Designing a nanobody against the quinol monooxygenase YgiN

A methionine, with its long, flexible, sulfur-containing side chain, sits on a helical face of the quinol monooxygenase YgiN from Actinomycetes, next to a glutamate. This face and the neighboring strands form the site for a 126-residue nanobody. All structures and binding outcomes here are computed, and none has been checked by experiment.

Target sequence: MYSLYGFVTPAPGMRSELREVLLSLVAPSRAEPGNVEYHLHEEDDGRFFLYEVWRGDADFAAHMETPHMTGFARRAGDLIAGAPEAYHGRMISPPVSVRAPV

Starting nanobody: QVQLVESGGGLVQPGGSLRLSCAASGSTSNLYRMGWYRQAPGKQRELVAHIYLLGPPLYADSVKGRFTISRDNAKNTVYLQMNSLKPEDTAVYYCNERPPEYDYSSGYTVLGDGSWGQGTQVTVSS

Backbone model:
């Protein structure tokens, strides 16, 4: 599994618009066949981050080429200050033991 | 427009290493995906590796474990470290970038064709 923390800081005056745009990515991203986790966070100072888990690198690459991601990328220059930051790695701890869904 | 300049190609023996660099200049505000392709004589151009602005690299199966792509966003530069080189890696290596572009036919933003470098020759021979 491939894990990512992605951080973005809103451009001045763009916090509310960036929040709405990032929220609009959640449902389409979770609908992708390779998505395991997709969770948007807002920090107290207005920085946002996503915690994401994908089945593999190819699934994340497919995600980055979806219309919802490329559409966001086209707008990112007006919404975000500075370069986005990302931290990624292979999940080496075992997944949570799954009991039968109830 | 984006201009791409490759460097670092050359002649190397099997098992050797090379490091390719690709520097982007011009309209560099939207370097969403950068990557390396290669073309051997008489063959079609094929993907070697690409890397997204924030994402992990993706590799062709033939180079996985031997090649490493990385990017330095402050320098608008992408690198390809090539280790354990084989004769079948002999090709012209091209750098490419693909920006997000609105596609009127689909009504969505997609990755455009972008820009290509002129290529750098890699030759792996005894």
């Amino acid at each position: 599994m491939y894990s990512l923390y992605g951080f973005v800081t809103p451009a001045p005056g763009m916090r509310s618009e960036l929040r709405e745009v990032l929220l609009s990515l959640v449902a389409p991203s979770r609908a992708e066949p390779g998505n395991v986790e997709y969770h948007l966070h807002e920090e107290d100072d207005g920085r946002f981050f996503l915690y994401e888990v994908w089945r593999g690198d190819a699934d994340f690459a497919a995600h980055m080429e979806t219309p919802h991601m490329t559409g966001f990328a086209r707008r990112a220059g007006d919404l975000i200050a500075g370069a986005p930051e990302a931290y990624h790695g292979r999940m080496i701890s075992p997944p949570v033991s799954v009991r039968a869904p109830v | 427009q984006v201009q791409l300049v490759e460097s670092g190609g050359g002649l190397v023996q099997p098992g050797g290493s090379l490091r390719l660099s690709c520097a982007a200049s011009g309209s560099t505000s939207n370097l969403y995906r950068m990557g390396w392709y290669r073309q051997a004589p008489g063959k079609q151009r094929e993907l070697v590796a690409h890397i997204y602005l924030l994402g992990p690299p993706l590799y062709a199966d033939s180079v996985k474990g031997r090649f490493t792509i990385s990017r330095d966003n402050a320098k608008n530069t992408v690198y390809l470290q090539m280790n354990s080189l084989k004769p079948e890696d002999t090709a012209v290596y091209y750098c490419n970038e693909r920006p997000p572009e609105y596609d009127y036919s689909s009504g969505y933003t997609v990755l455009g064709d972008g820009s290509w470098g002129q290529g750098t020759q890699v030759t792996v021979s005894s």

Numbering runs sequentially along each chain, without an antibody scheme. Replacements are always in the nanobody, and target residues are identified as such. Each design is made from and compared with the reference, the best design so far, which is initially the starting nanobody.

In CDR2, Y52 lies against target A61, M64 and E65 and hydrogen bonds to that glutamate, while L58 touches target A61. What follows from Y52R with L58P?

Result: A large predicted loss, with no reliable binding arrangement. Arginine might seem suited to a glutamate, but it gives up the aromatic ring, and proline constrains the backbone. Either could be responsible.

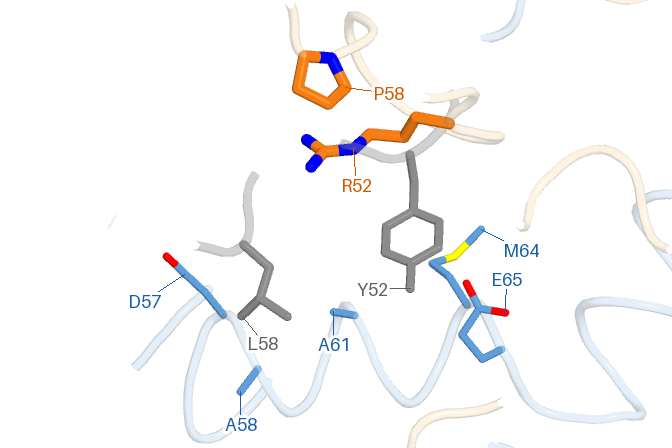
Y52R and L58P near target A61, M64 and E65, with old side chains gray, new ones orange and target residues blue. Only one of the repeated predictions is pictured each time, with dashes for its possible hydrogen bonds; the text goes by what most predictions agree on, which may be fewer bonds.

P56 in CDR2 rests on target Y2 and F60, and L111 in CDR3 on target E65 and T70. How does P56Y with L111T fare?

Result: Predicted affinity falls sharply, and the complex cannot be placed with confidence. Tyrosine may be too large for the proline's space, though the shorter, more polar threonine could also contribute.

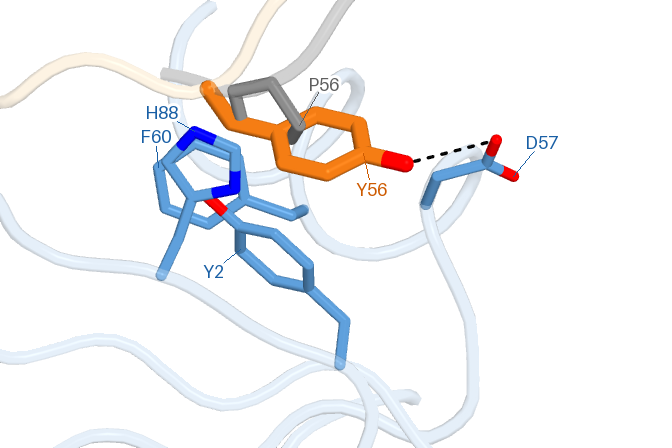
P56Y near target Y2, D57, F60 and H88.

N30 in CDR1 only grazes target A73, and Y108 in CDR3 contacts target P67. What do N30F and Y108D do together?

Result: The pair is predicted to be beneficial, and this design becomes the reference. F30 covers target A73, A76 and P84, while D108 keeps the contact with target P67. A ring plausibly suits that nonpolar patch better than an amide does, but neither replacement is tested alone.

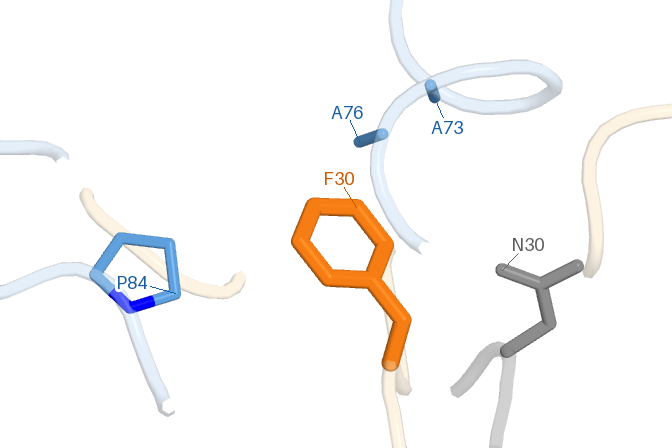
N30F near target A73, A76 and P84.

T109 in CDR3 hydrogen bonds through its backbone to target T70 and lies along target T70, G71 and R74. What is the effect of T109F?

Result: It is predicted to be neutral, so T109 stays. Phenylalanine keeps the hydrogen bond and the contacts with target T70 and R74, losing G71. A bond made by the backbone can survive a change of side chain, which probably explains the tolerance.

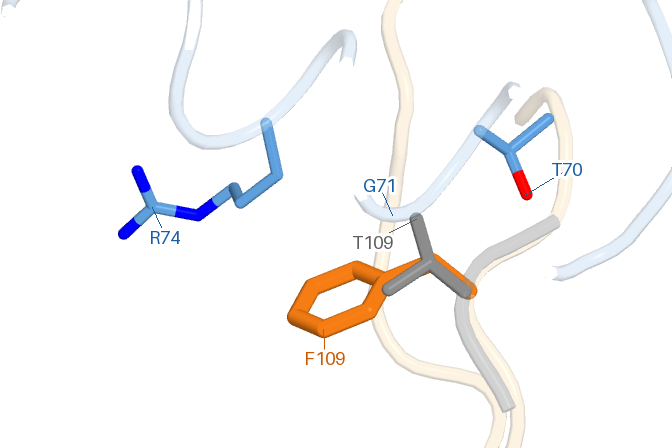
T109F near target T70, G71 and R74.

L53 in CDR2 touches target P84, and L111 still meets target E65 and T70. How does L53F with L111K compare?

Result: This design is a poorer predicted binder. F53 adds target M64, but K111 finds no lasting partner, despite the nearby glutamate. L54 loses target E85, D108 loses target P67, and the backbone bond from T109 to target T70 disappears. A disturbed CDR3 may outweigh the added contact.

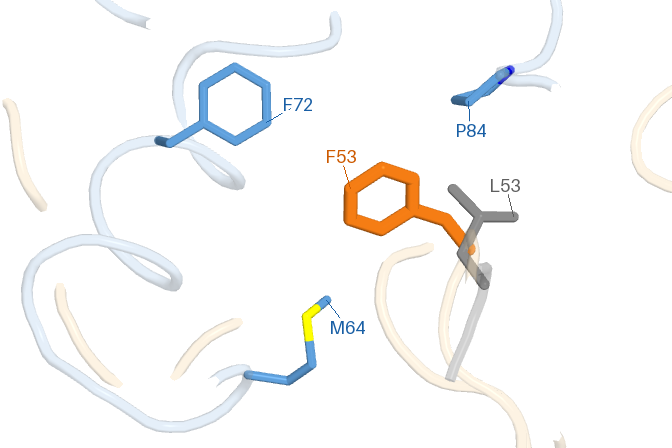
L53F near target M64, F72 and P84.

R33 in CDR1 forms a salt bridge with target E65. What happens with R33Y?

Result: Predicted affinity holds about level, and the reference stands. Y33 makes no consistent contact, and L54 loses target E85. The salt bridge appears to be worth little, perhaps because exposed charges are already well satisfied by water.

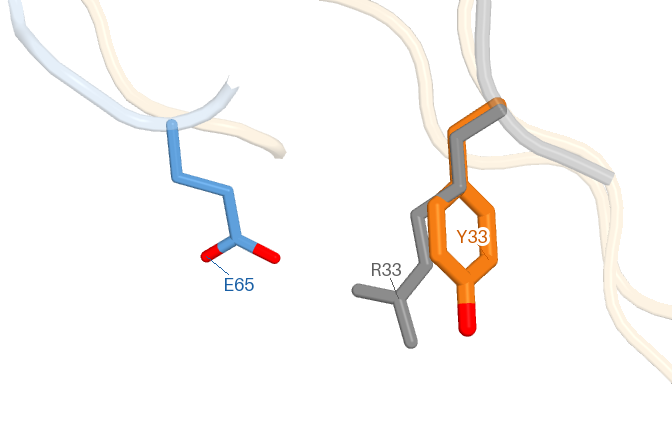
R33Y near target E65.

In the reference, L58 only brushes target D57, A58 and A61. What does L58S do?

Result: No real change is predicted, and leucine is retained. Serine has no stable contact with the target, but there was probably little to lose at this position.

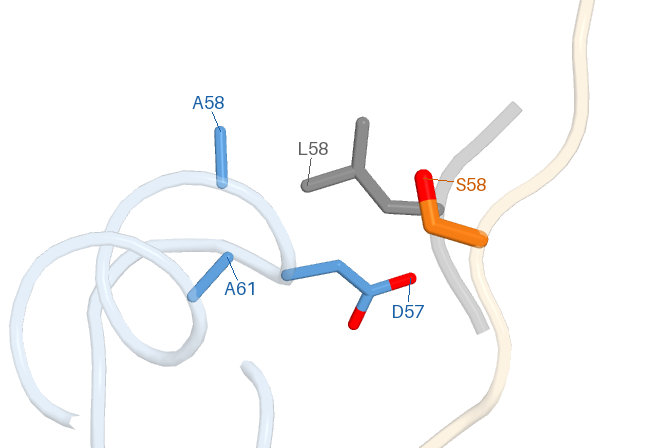
L58S near target D57, A58 and A61.

Y32 in CDR1 hydrogen bonds to the backbone of target M64 and sits against target M64 and A73. L111 borders target E65 and T70. What comes of Y32R with L111E?

Result: The pair is expected to hurt badly, and no dependable pose emerges. Arginine brings a charge to a largely nonpolar spot, while glutamate brings like charge toward target E65. Both are plausible causes.

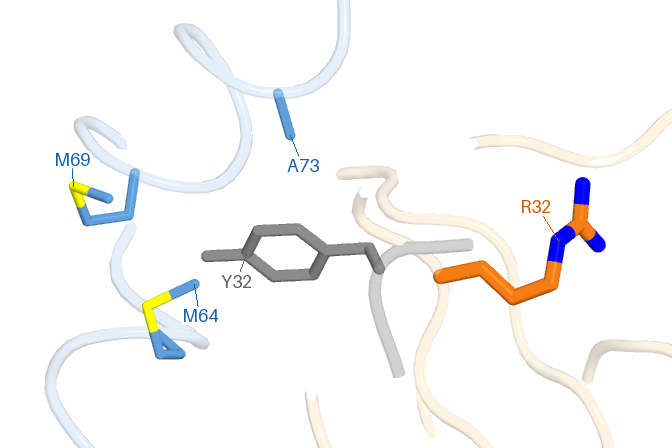
Y32R near target M64, M69 and A73.

P100 in CDR3 contacts target A73 and R74. How does P100L fare?

Result: A predicted gain, which makes this the reference. Leucine keeps those contacts and reaches target T70. Around it, Y32 gains target T70 and L54 gains target F72 and A73, although F30 loses target A73 and A76 and Y52 loses target A61. The longer side chain, or the freer backbone, may let the loops settle more snugly on the helix.

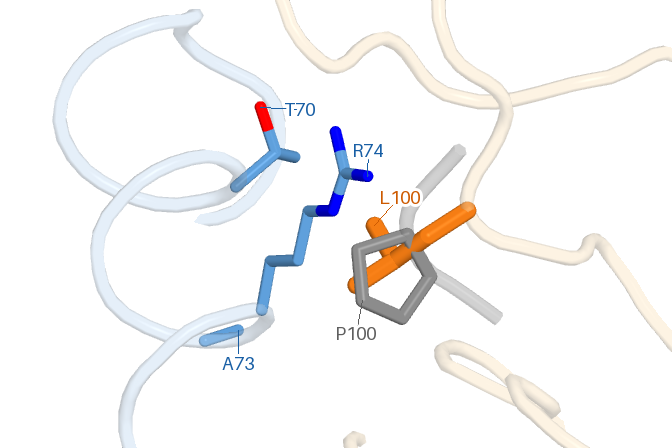
P100L near target T70, A73 and R74.

L100 now spans target T70, A73 and R74. What is the outcome of L100F?

Result: Predicted affinity falls. Phenylalanine touches the same residues, but P56 loses target Y2 and L58 loses target D57. The rigid ring may fit less well and tilt the nanobody enough to loosen CDR2.

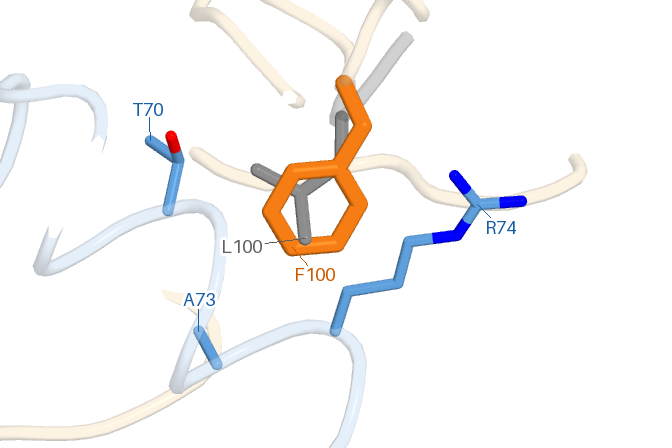
L100F near target T70, A73 and R74.

Y52 currently lies against target M64 and E65, with a hydrogen bond to the latter. What does Y52R do alone?

Result: It is predicted to be strongly deleterious, leaving no trustworthy pose. This replacement could therefore account for the earlier loss without L58P. Charge complementarity apparently cannot substitute for a ring lying over the target's methionine.

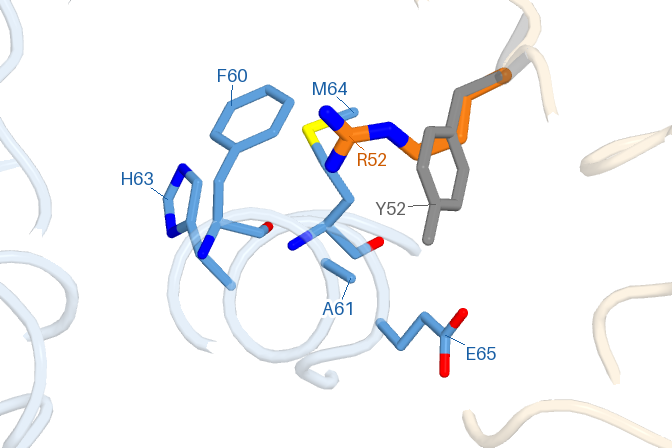
Y52R, overlaid on the reference pose, near target F60, A61, H63, M64 and E65.

R33 pairs with target E65, and L100 touches target T70, A73 and R74. What follows from R33A with L100P?

Result: The combination is predicted to be neutral and is not carried forward. A33 has no lasting contact, and P100 gives up target T70. The nanobody shifts: Y32 loses target T70 and L54 loses target F72 and A73, while F30, Y52 and L53 gain target A76, A61 and P84, respectively. Given leucine's earlier advantage, these exchanges do not clearly explain the tie.

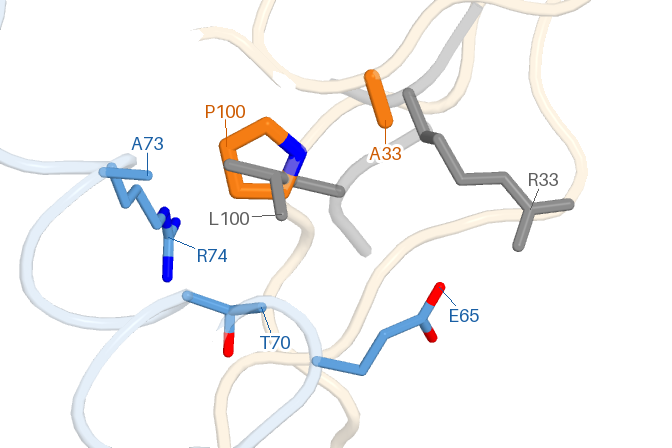
L100P and R33A near target E65, T70, A73 and R74.

Y52 has its ring on target M64 and its hydrogen bond to target E65. How does Y52N compare?

Result: This is a far poorer predicted binder, with no credible placement on the target. Asparagine can form hydrogen bonds but is much shorter. Together with Y52R, this suggests that the position depends on tyrosine's shape and aromatic surface.

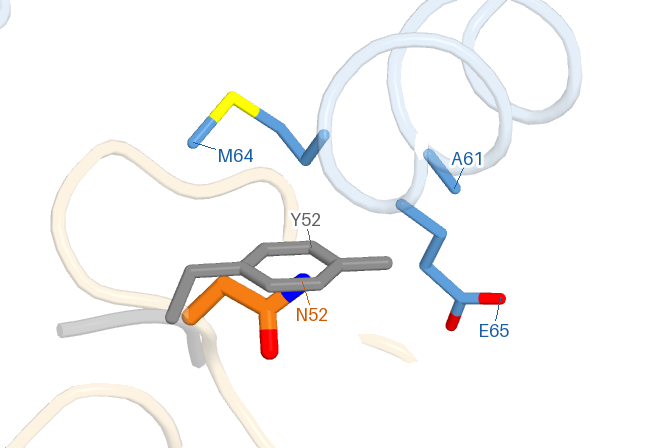
Y52N near target A61, M64 and E65.

Y59 in CDR2 makes only glancing contact with target D57, and L111 now rests on target E65. What do Y59T and L111F do?

Result: They bring a predicted loss. T59 has no regular partner, and F111 stays on target E65. The pose moves, so that Y32 loses target T70 and L54 loses target F72 and A73. F30 regains target A73 and A76, and Y52 regains target A61. A similar shift accompanied the neutral R33A and L100P pair, so the contacts leave this loss unexplained.

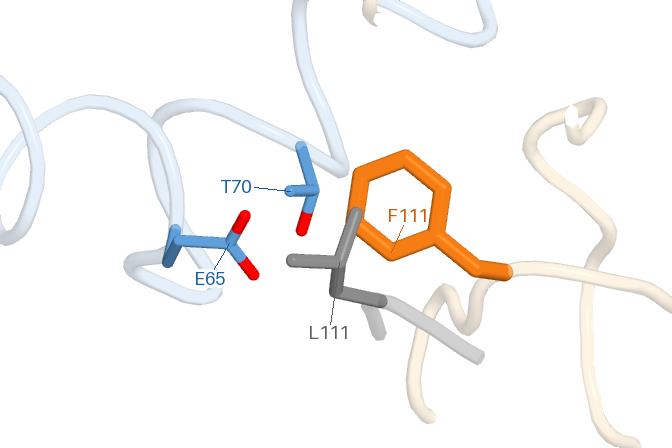
L111F near target E65 and T70.

Y32 bonds to the backbone of target M64 and contacts target M64, T70 and A73. Y102 in CDR3 skims target R74. What is the effect of Y32I with Y102W?

Result: The pair is predicted to be deleterious. Isoleucine keeps the close contacts but has no hydroxyl for the hydrogen bond, and W102 does not stay on the target. As the nanobody shifts, F30 gains target F72, A73 and A76, L54 loses target F72 and A73, and P56 loses target L4. The missing bond is a likely cause, though it is not isolated.

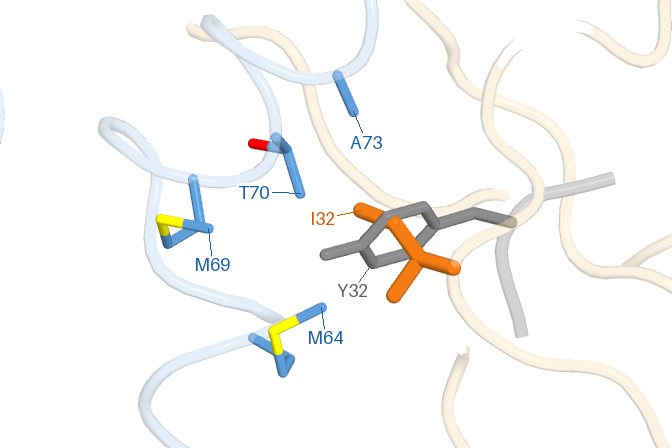
Y32I near target M64, M69, T70 and A73.

L54 in CDR2 sits among target F72, A73, A76 and P84. What does L54I do?

Result: Predicted affinity is essentially unchanged, so leucine remains. Isoleucine keeps target F72, A73 and P84 but not A76, and P56 loses target Y2. A side chain of equal size and similar character seems to fill the space about as well.

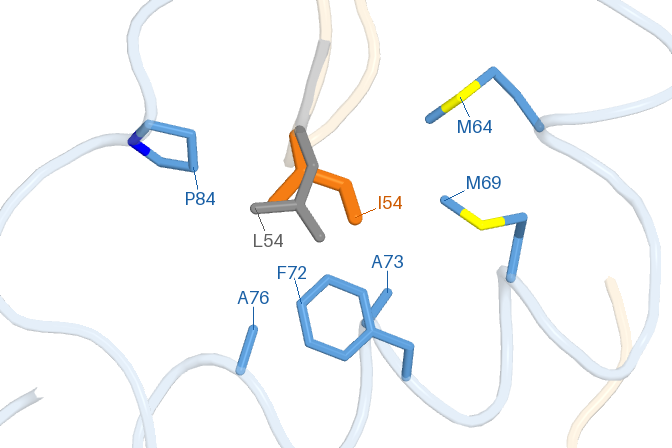
L54I near target F72, A73, A76 and P84.

L54 occupies that same nonpolar patch. T109 touches target T70 and R74, hydrogen bonding to both. How does L54F with T109W fare?

Result: The pair is expected to help, and the design becomes the reference. F54 trades target A76 for M64 and M69 while keeping F72, A73 and P84. W109 retains its contacts and the backbone bond to target T70, but not the bond to R74. Y52 regains target A61 and bonds to its backbone, and F30 regains target A73 as L100 loses it. The ring at 54 plausibly fills the hydrophobic space more fully, but W109 may share the credit.

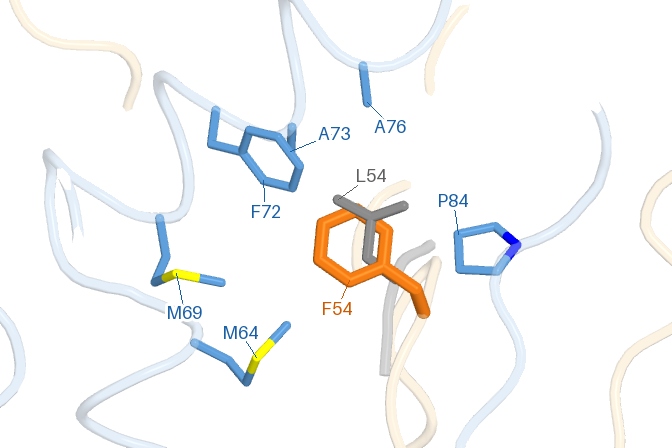
L54F near target M64, M69, F72, A73 and P84.

With F54 and W109 present, L100 contacts target T70 and R74. What does L100F do in this setting?

Result: Predicted affinity drops steeply, and no convincing pose remains. The same replacement cost less before, which suggests that the added aromatic side chains leave less room to accommodate another ring.

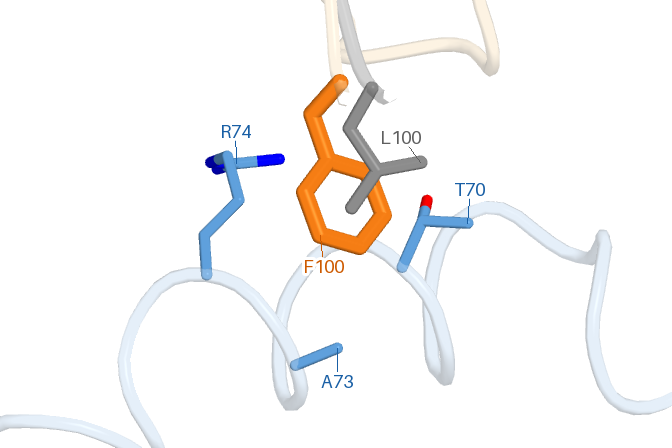
L100F near target T70, A73 and R74.

The best design overall carries N30F, L54F, P100L, Y108D and T109W. It is a far better predicted binder than the starting nanobody, although its modelled interface is only moderately confident.

Final nanobody: QVQLVESGGGLVQPGGSLRLSCAASGSTSFLYRMGWYRQAPGKQRELVAHIYLFGPPLYADSVKGRFTISRDNAKNTVYLQMNSLKPEDTAVYYCNERPLEYDYSSGDWVLGDGSWGQGTQVTVSS

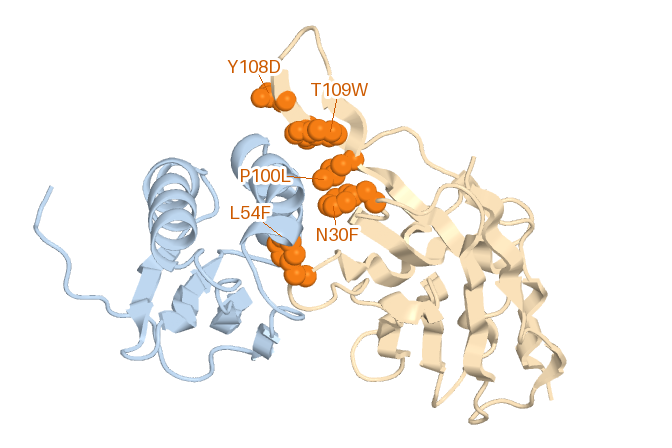
The whole final complex, with the target pale blue, the nanobody pale orange and side chains that differ from the start as orange spheres.

The predictions favor nonpolar coverage of the target from M64 to R74, anchored by hydrogen bonds. The clearest requirement is nanobody Y52, which covers target M64 and bonds to target A61 and E65. Y32 also appears worth keeping for its bond to the backbone of target M64. Position 54 suits a hydrophobic side chain directed toward the target's methionines and F72. The best design has phenylalanine there and at 30, though each arrived with a second replacement. Position 100 favors leucine against target T70 and R74, while 109 accepts large rings and still bonds through its backbone. Compact P56 fits against target Y2, L4, F60, A86 and H88.

The predictions argue against arginine or asparagine at 52 and phenylalanine at 100. They also counsel caution with Y32, P56 and L111, since every design that replaces one of them is a predicted loss, always alongside another change. The R33 salt bridge and the L58 side chain matter little where tested, and charges aimed at target E65 bring no predicted benefit. Close hydrophobic fit is what the predictions chiefly favor on this target.